# Nanobody design against a DUF4178 domain-containing protein

The target was a DUF4178 domain-containing protein, possibly a single domain of it. The modelled site spanned several strands and adjoining loops, mixing aromatic, polar and charged side chains.

Target sequence: MSKFISWKNNWLSGNFQLFADGVQKGVITFATWKSDAESMFEDKNYFFSNEGFWQSRTQVIDRKTNETVAMITYDTWKSKAVISLKSGEQYEWKSTNLWRSKWTVSNYKDEHIMYSASSSSGALSSDTDNELLMIAGLFIKQIYNKQAIVLIACFMPIITISTLRD

Starting nanobody (VHH, 115 residues): EVQLVESGGGLVQAGESLRLSCAASGSISGILEMGWYRQPPGKQREGVAAIDAKGGTYYAESVKGRFAISKANAKNTVYLQMNSLRPEDTAVYYCKVIALGKEYWGQGTQVTVSS

Folding the sequences together gives this model.
Amino acid sequence: MSKFISWKNNWLSGNFQLFADGVQKGVITFATWKSDAESMFEDKNYFFSNEGFWQSRTQVIDRKTNETVAMITYDTWKSKAVISLKSGEQYEWKSTNLWRSKWTVSNYKDEHIMYSASSSSGALSSDTDNELLMIAGLFIKQIYNKQAIVLIACFMPIITISTLRD
Amino acid sequence: EVQLVESGGGLVQAGESLRLSCAASGSISGILEMGWYRQPPGKQREGVAAIDAKGGTYYAESVKGRFAISKANAKNTVYLQMNSLRPEDTAVYYCKVIALGKEYWGQGTQVTVSS
């Protein structure tokens, strides 16, 4: 059974509002100074906790149980990431185009989530009901968006940074 | 609705210290980050300091080494110790709390540093 979720976002802050059947069902909220985030989708609340300056890892914590339910590790050079569930099952996040406006989360078997974004909105189609994977795919996209902003700032004038703030 | 209340602002001389406090009027669940922003006269609001849910602290370069942020978890209160104050630190200081789906801002407290 396929699920269809749409979202609206502020790509600068990375905050997301998530919609199913035209009704807001969730939100992802990012910290300003760090890329940690809180999510709520229906009755499930996850905390995405980034670990250290030198480690490209994110711990996903279920707020109701305070247990780690997933770990995200990043391959920045290849614009990829791995979502490892507590069960041991792994899913690869990868961008399918240069501007990262399309990406997937997949176990390369029977569970696939396809994302397509514009500057302030987007949609996903999912062959799985796992909301954690759907949310994680948006979180990872925002992590890479923040990296892209930093790279632009390092190689572009201040005017470019001002344009991105909107 | 929960409100943030800043206190501790005022007029001081350069080189002196102030301690700002920000307390929530009620319970806020899912706090992701607490922090301080300031708006100098005639300028845009800028970030000053923040503390995350794990106690990690972050500072603007202009205040690093002089300001210290801390929190009291049991009271949902954040503090900003401002040492070695300079006239350029003159601004309205705002407390900000980020929680799930919401941003909370205080009304601001004036800090004026005379030379």
């Amino acid at each position: 059974m396929s699920k269809f979720i749409s979202w609206k976002n502020n790509w600068l802050s990375g905050n997301f509002q998530l919609f199913a059947d035209g009704v807001q069902k969730g939100v992802i909220t990012f910290a300003t100074w760090k890329s940690d985030a809180e999510s709520m989708f229906e009755d499930k609340n996850y905390f995405f906790s980034n670990e250290g300056f030198w480690q490209s890892r994110t711990q996903v914590i279920d707020r109701k149980t305070n247990e780690t339910v997933a770990m995200i590790t990043y391959d920045t050079w290849k614009s990829k990431a791995v979502i490892s569930l507590k069960s041991g099952e792994q899913y690869e996040w990868k961008s399918t185009n240069l501007w990262r406006s399309k990406w997937t989360v997949s176990n390369y078997k029977d569970e696939h989530i396809m994302y397509s974004a514009s500057s302030s909105s987007g949609a996903l189609s999912s062959d799985t009901d796992n909301e954690l994977l759907m949310i994680a795919g948006l979180f990872i996209k925002q992590i890479y968006n923040k990296q892209a902003i930093v790279l632009i700032a390092c190689f572009m004038p201040i005017i470019t940074i001002s344009t991105l703030r909107d | 609705e929960v409100q943030l209340v800043e206190s501790g602002g005022g007029l001081v001389q350069a080189g002196e210290s102030l301690r700002l406090s920000c307390a929530a009027s009620g319970s806020i669940s899912g706090i992701l980050e607490m922090g301080w922003y300031r708006q100098p006269p005639g300028k845009q609001r800028e970030g000053v300091a923040a503390i995350d849910a794990k106690g990690g602290t972050y500072y603007a370069e202009s205040v690093k080494g002089r300001f210290a942020i801390s929190k009291a978890n049991a009271k949902n209160t954040v503090y900003l110790q401002m040492n070695s104050l300079r006239p350029e630190d003159t601004a309205v200081y705002y407390c900000k709390v980020i929680a799930l789906g919401k941003e909370y801002w205080g009304q601001g407290t004036q800090v004026t540093v005379s030379s």

The starting design had no reliable pose on the target. All structures and effects on binding were computed from a model's assessment of the interface, not measured. Numbering is sequential along each chain rather than by an antibody scheme, and residues belong to the binder unless marked as the target's.

## K54→G and A99→S

Compared with the starting design, the binder carrying K54→G and A99→S showed a loss of predicted affinity. The replacements removed a CDR2 charge and added a CDR3 hydroxyl, but neither design had a dependable pose to explain the loss.

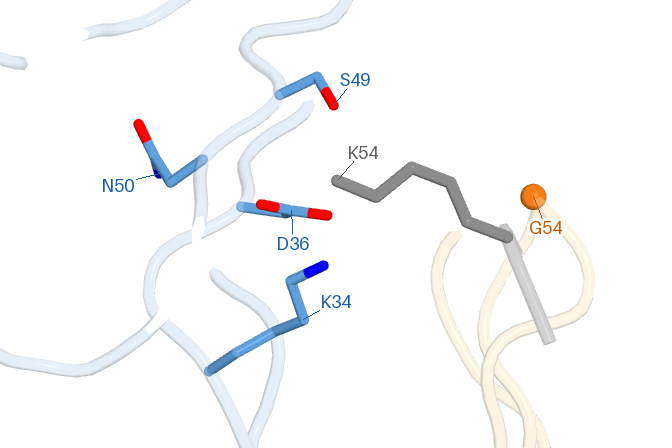
K54→G, with the old side chain gray, the new residue orange and target K34, D36, S49 and N50 blue. Each close-up shows one of several predicted models, with close polar atoms joined by dashes; a bond that most other predictions lack is treated as absent in the text.

## G30→I and Y59→F

Carrying G30→I and Y59→F, the binder formed a modelled interaction about as strong as the starting design's. Added bulk in CDR1 and a lost hydroxyl in CDR2 left the pose unresolved, and neither replacement was kept.

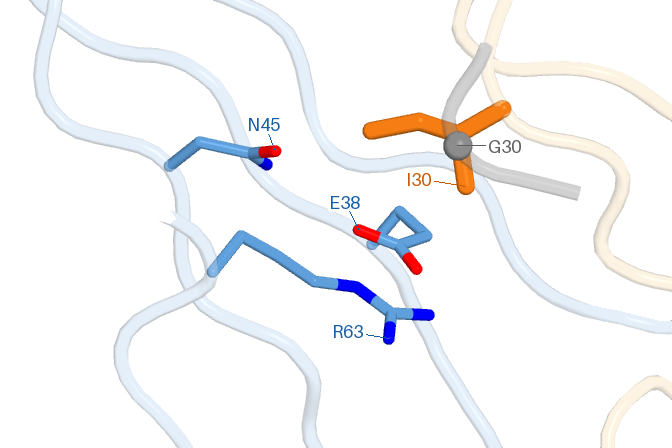
G30→I with target E38, N45 and R63.

## G30→S

With G30→S, the binder was predicted to rank above the starting design, becoming the best design so far. A credible pose emerged, although S30 in CDR1 only grazed target E38. So light a contact hardly explains the gain; serine, less flexible than glycine, may have steadied the loop.

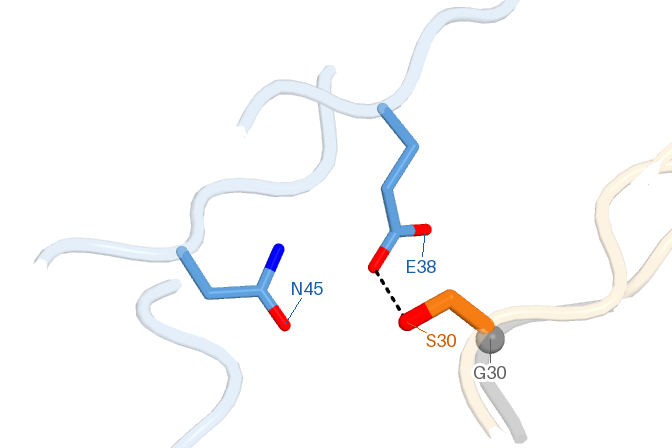
G30→S with target E38 and N45.

## L100→Y and G101→E

The form with L100→Y and G101→E performed far worse in the predictions than the best design so far. In CDR3, L100 had rested against target V27, E38, S39 and M40, while the G101 backbone hydrogen-bonded to target T29. The variant had no reliable pose, perhaps because either larger side chain crowded this patch.

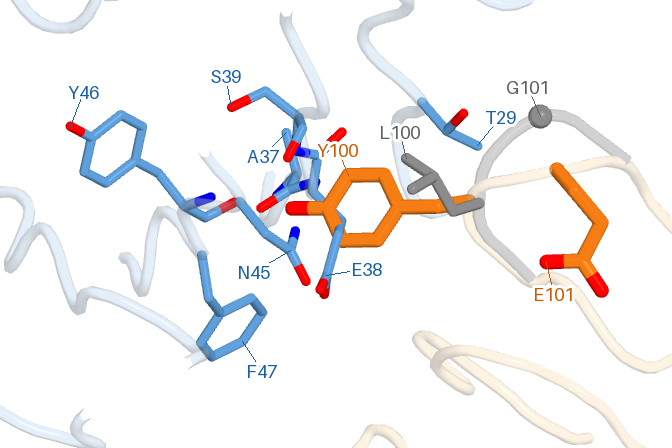
L100→Y and G101→E laid onto the earlier pose, with target T29, E38, S39 and F47.

## K54→R

K54→R was predicted to roughly preserve the affinity of the best design so far, and was not kept. In CDR2, K54 had formed a salt bridge with target D36 and a hydrogen bond with target S49, while lying near the like charge of target K34. Arginine merely brushed target F47, S49 and I61, so lost attraction and relieved repulsion may have cancelled.

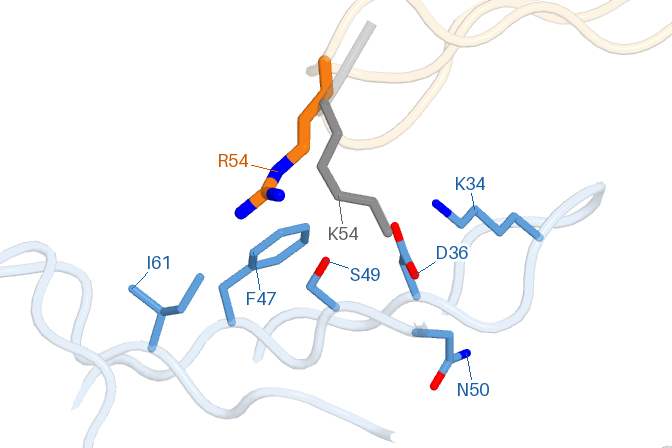
K54→R with target K34, D36, F47, S49 and I61.

## L32→G and K54→R

With L32→G and K54→R introduced, computed affinity fell sharply, and the pose became uncertain. L32 in CDR1 had nestled among target T29, F30, A31, A37 and F47. Since K54→R alone had been neutral, losing this hydrophobic packing was the likelier cause.

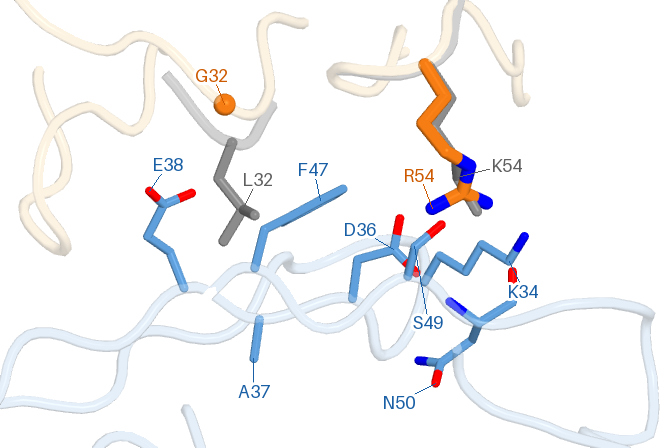
L32→G and K54→R laid onto the earlier pose, with target D36, A37, F47 and S49.

## S30→G and Y58→R

Relative to the best design so far, the binder carrying S30→G and Y58→R showed a large loss of predicted affinity and could not be placed reliably. It gave up both the helpful serine and a CDR2 ring that had lain against target W33 and K34. Arginine might repel that lysine, but the two effects were not separated.

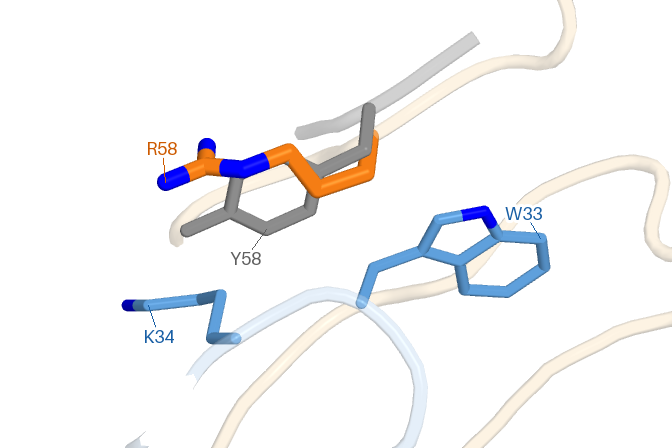
Y58→R with target W33 and K34.

## L100→W

Carrying L100→W, the binder formed a far weaker modelled interaction than the best design so far. No dependable pose remained, suggesting that the indole was too large for leucine's place against target V27, E38, S39 and M40.

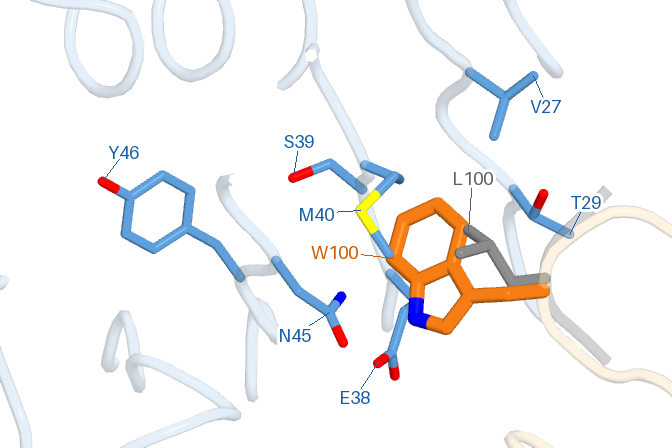
L100→W laid onto the earlier pose, with target V27, E38, S39 and M40.

## E33→M and K96→R

With E33→M and K96→R, the binder was expected to rank far below the best design so far. E33 in CDR1 had lain along target A31, T32 and W33, hydrogen-bonding to the backbone of the last two, while K96 in CDR3 hydrogen-bonded to target T32. Methionine cannot reproduce a carboxylate's bonds and arginine changes the donor geometry, so either could explain why the pose became uncertain.

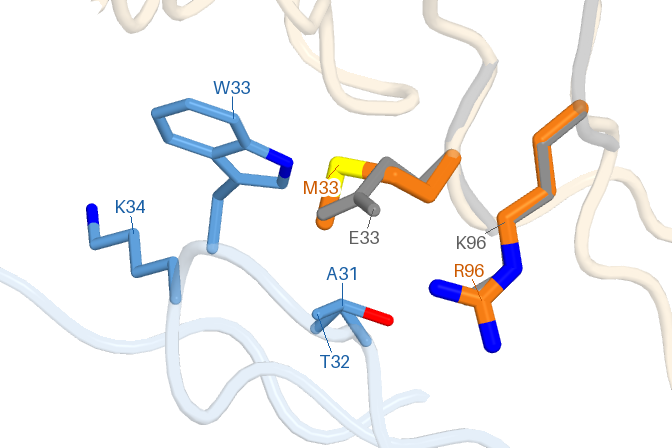
E33→M and K96→R laid onto the earlier pose, with target A31, T32 and W33.

## L32→I and G56→R

The form with L32→I and G56→R performed better computationally than the best design so far, and replaced it. I32 kept contact with target T29 and A31, trading target F30, A37 and F47 for E38. Where G56 in CDR2 had made no lasting contact, arginine formed a salt bridge with target D36 and a hydrogen bond to the target N50 backbone, despite nearby target K34. Binder K54 shifted from target K34 and D36 to a salt bridge with target E51. The new polar network plausibly helped, though neither replacement was tested alone.

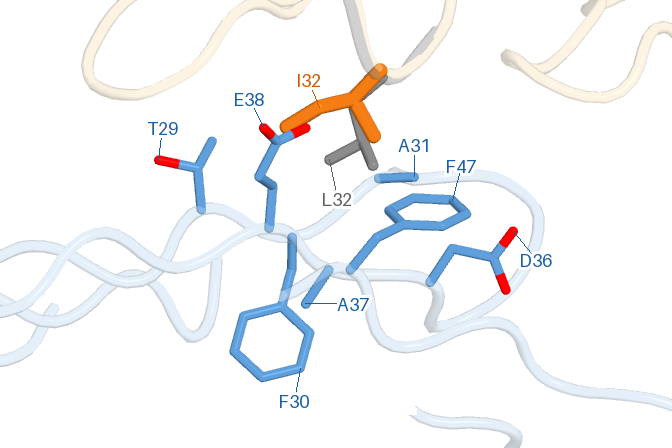
L32→I with target T29, F30, A31, E38 and F47.

## I32→T

With I32→T introduced, predicted affinity dropped steeply and no clear pose survived. Threonine is branched like isoleucine but smaller and polar, so the contact with target T29, A31 and E38 probably depended on hydrophobic bulk.

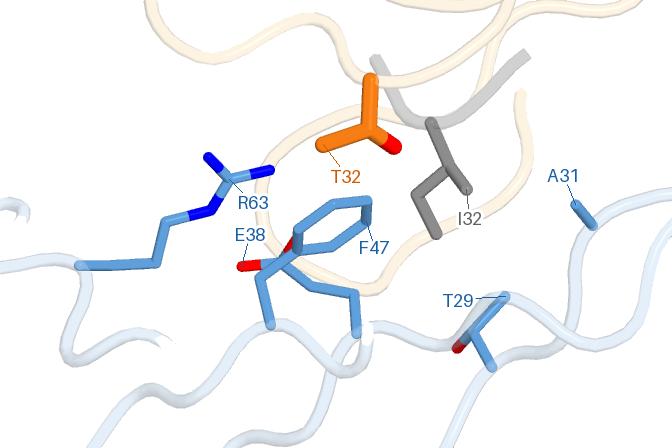
I32→T with target T29, A31 and E38.

## K54→G and R56→G

Compared with the best design so far, the binder carrying K54→G and R56→G lost computed affinity. The glycines offered nothing in place of K54's bonds to target S49, E51 and Q59, or R56's to target D36 and N50. A new salt bridge between binder D52 and target K34 apparently did not compensate.

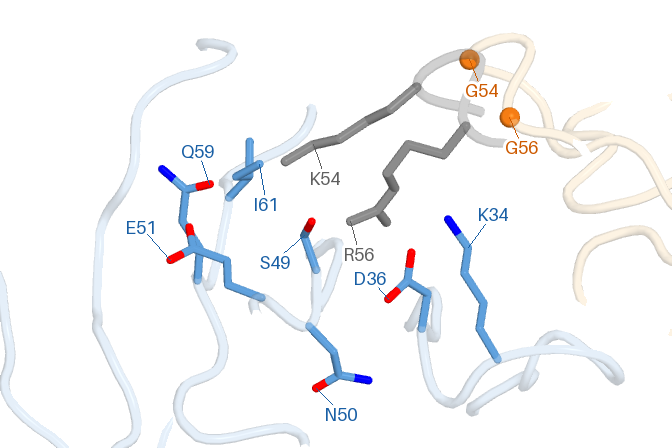
K54→G and R56→G with target D36, S49, N50, E51 and Q59.

## R56→T and L100→Y

Carrying R56→T and L100→Y, the binder formed a much weaker predicted interaction than the best design so far, with no settled pose. Threonine lacks the charge that had paired with target D36, and an aromatic residue again occupied position 100. Either may have contributed.

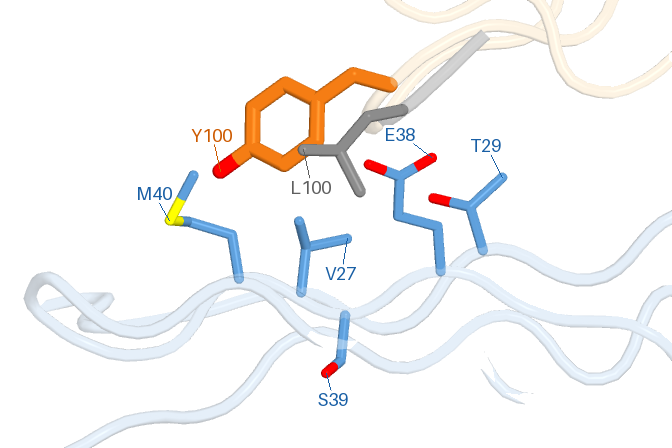
L100→Y with target V27, E38, S39 and M40.

## D52→N and K54→R

With D52→N and K54→R, the binder was predicted to outrank the best design so far, and both replacements were kept. D52 in CDR2 had sat near the like charge of target D36; asparagine hydrogen-bonded to that residue and touched target F47. R54 exchanged lysine's polar contacts for packing against target F47 and I61 and a hydrogen bond to target N66. Binder A53 also reached target F47, while R56 lost its salt bridge to target D36 and E33 its packing against target T32. Relieved repulsion is a plausible explanation, but K54→R, neutral earlier, may have mattered in this new setting.

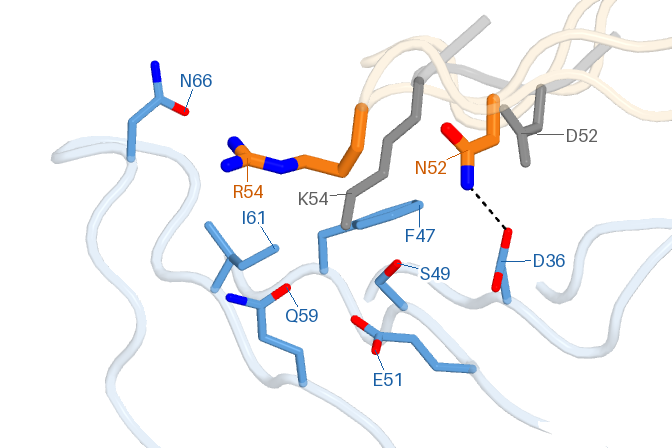
D52→N and K54→R with target D36, F47, I61 and N66.

## A53→P

The A53→P form performed worse in the model than the best design so far. Proline retained the contact with target F47, E33 regained its packing against target T32, and R54 added a hydrogen bond to target Q59. These contacts do not explain the decline; proline may have strained the CDR2 backbone.

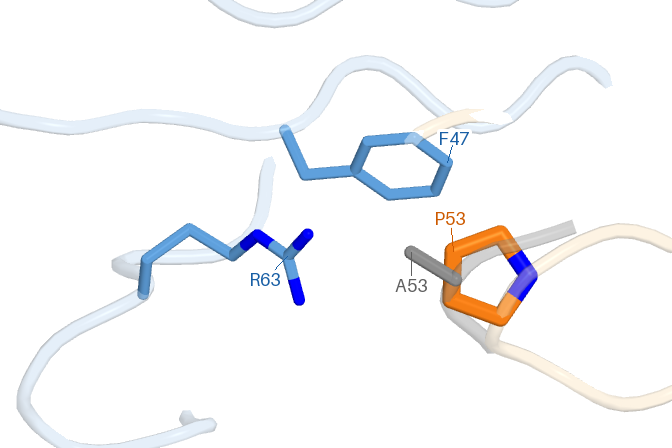
A53→P with target F47 and R63.

## I32→W and Y58→R

Together, I32→W and Y58→R were predicted to reduce affinity greatly, leaving the pose undefined. Tryptophan may have overfilled the space beside target T29, A31 and E38. Arginine, meanwhile, replaced a tyrosine that had contacted target W33 and K34 and hydrogen-bonded to target D36. Neither could be singled out.

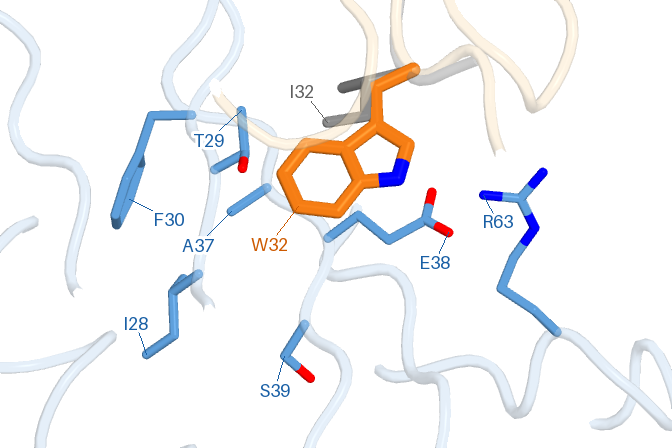
I32→W laid onto the earlier pose, with target T29, F30, A37 and E38.

## L100→V

With L100→V introduced, computed affinity rose above that of the best design so far, and the replacement was kept. Valine stayed against target E38 and M40 but no longer reached target V27 or S39. Lost contacts do not explain a gain, though a preference for compactness would fit the tyrosine and tryptophan results.

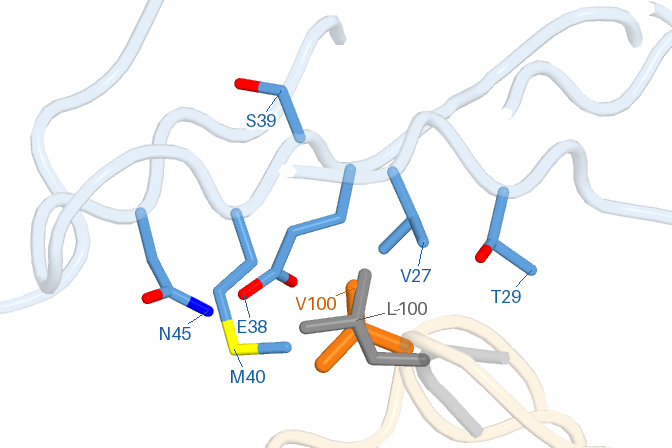
L100→V with target V27, E38, S39 and M40.

## The final design

The best design overall carried G30→S, L32→I, D52→N, K54→R, G56→R and L100→V. It was predicted to bind far better than the starting design, with a confidently modelled interface.

Final sequence: EVQLVESGGGLVQAGESLRLSCAASGSISSIIEMGWYRQPPGKQREGVAAINARGRTYYAESVKGRFAISKANAKNTVYLQMNSLRPEDTAVYYCKVIAVGKEYWGQGTQVTVSS

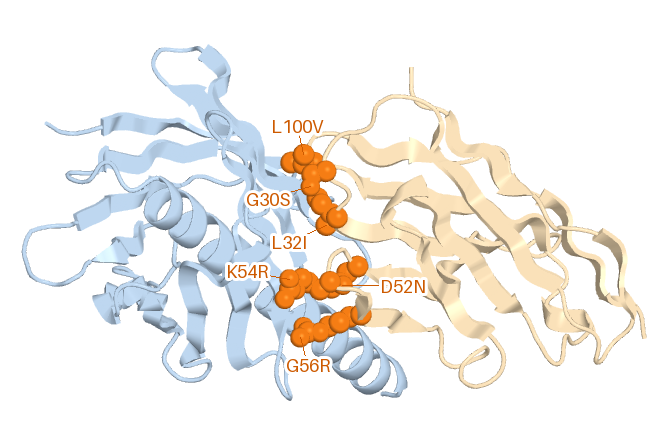
The final complex, with the target pale blue, the binder pale orange and side chains that differ from the start as orange spheres.

## What the target wants from a binder

The predictions favored moderately sized aliphatic side chains against the strands: I32 on target T29, E38 and F47, also reaching loop residue A31, and V100 on target E38 and M40. Nearby, S30 hydrogen-bonded to target E38 and R63, and the G101 backbone to target T29.

The target loop from A31 to K34 was held by residues retained from the start. E33, framework Y37 and K96 supplied hydrogen bonds, while A50, aromatic Y58 and I98 supplied packing, although none was tested alone.

In CDR2, the predictions favored a neutral amide at 52 facing target D36, alanine at 53 against target F47, and long basic side chains at 54 and 56. In the final model, R54 lay against target F47 and I61, while R56 formed a salt bridge with target E51 and hydrogen-bonded to the target N50 backbone.

The predictions argued most directly against tryptophan at 100, threonine at 32 and proline at 53. Paired replacements also cautioned against tyrosine at 100, glycine or tryptophan at 32, arginine at 58, changing E33 and K96 together, and stripping the side chains from 54 and 56.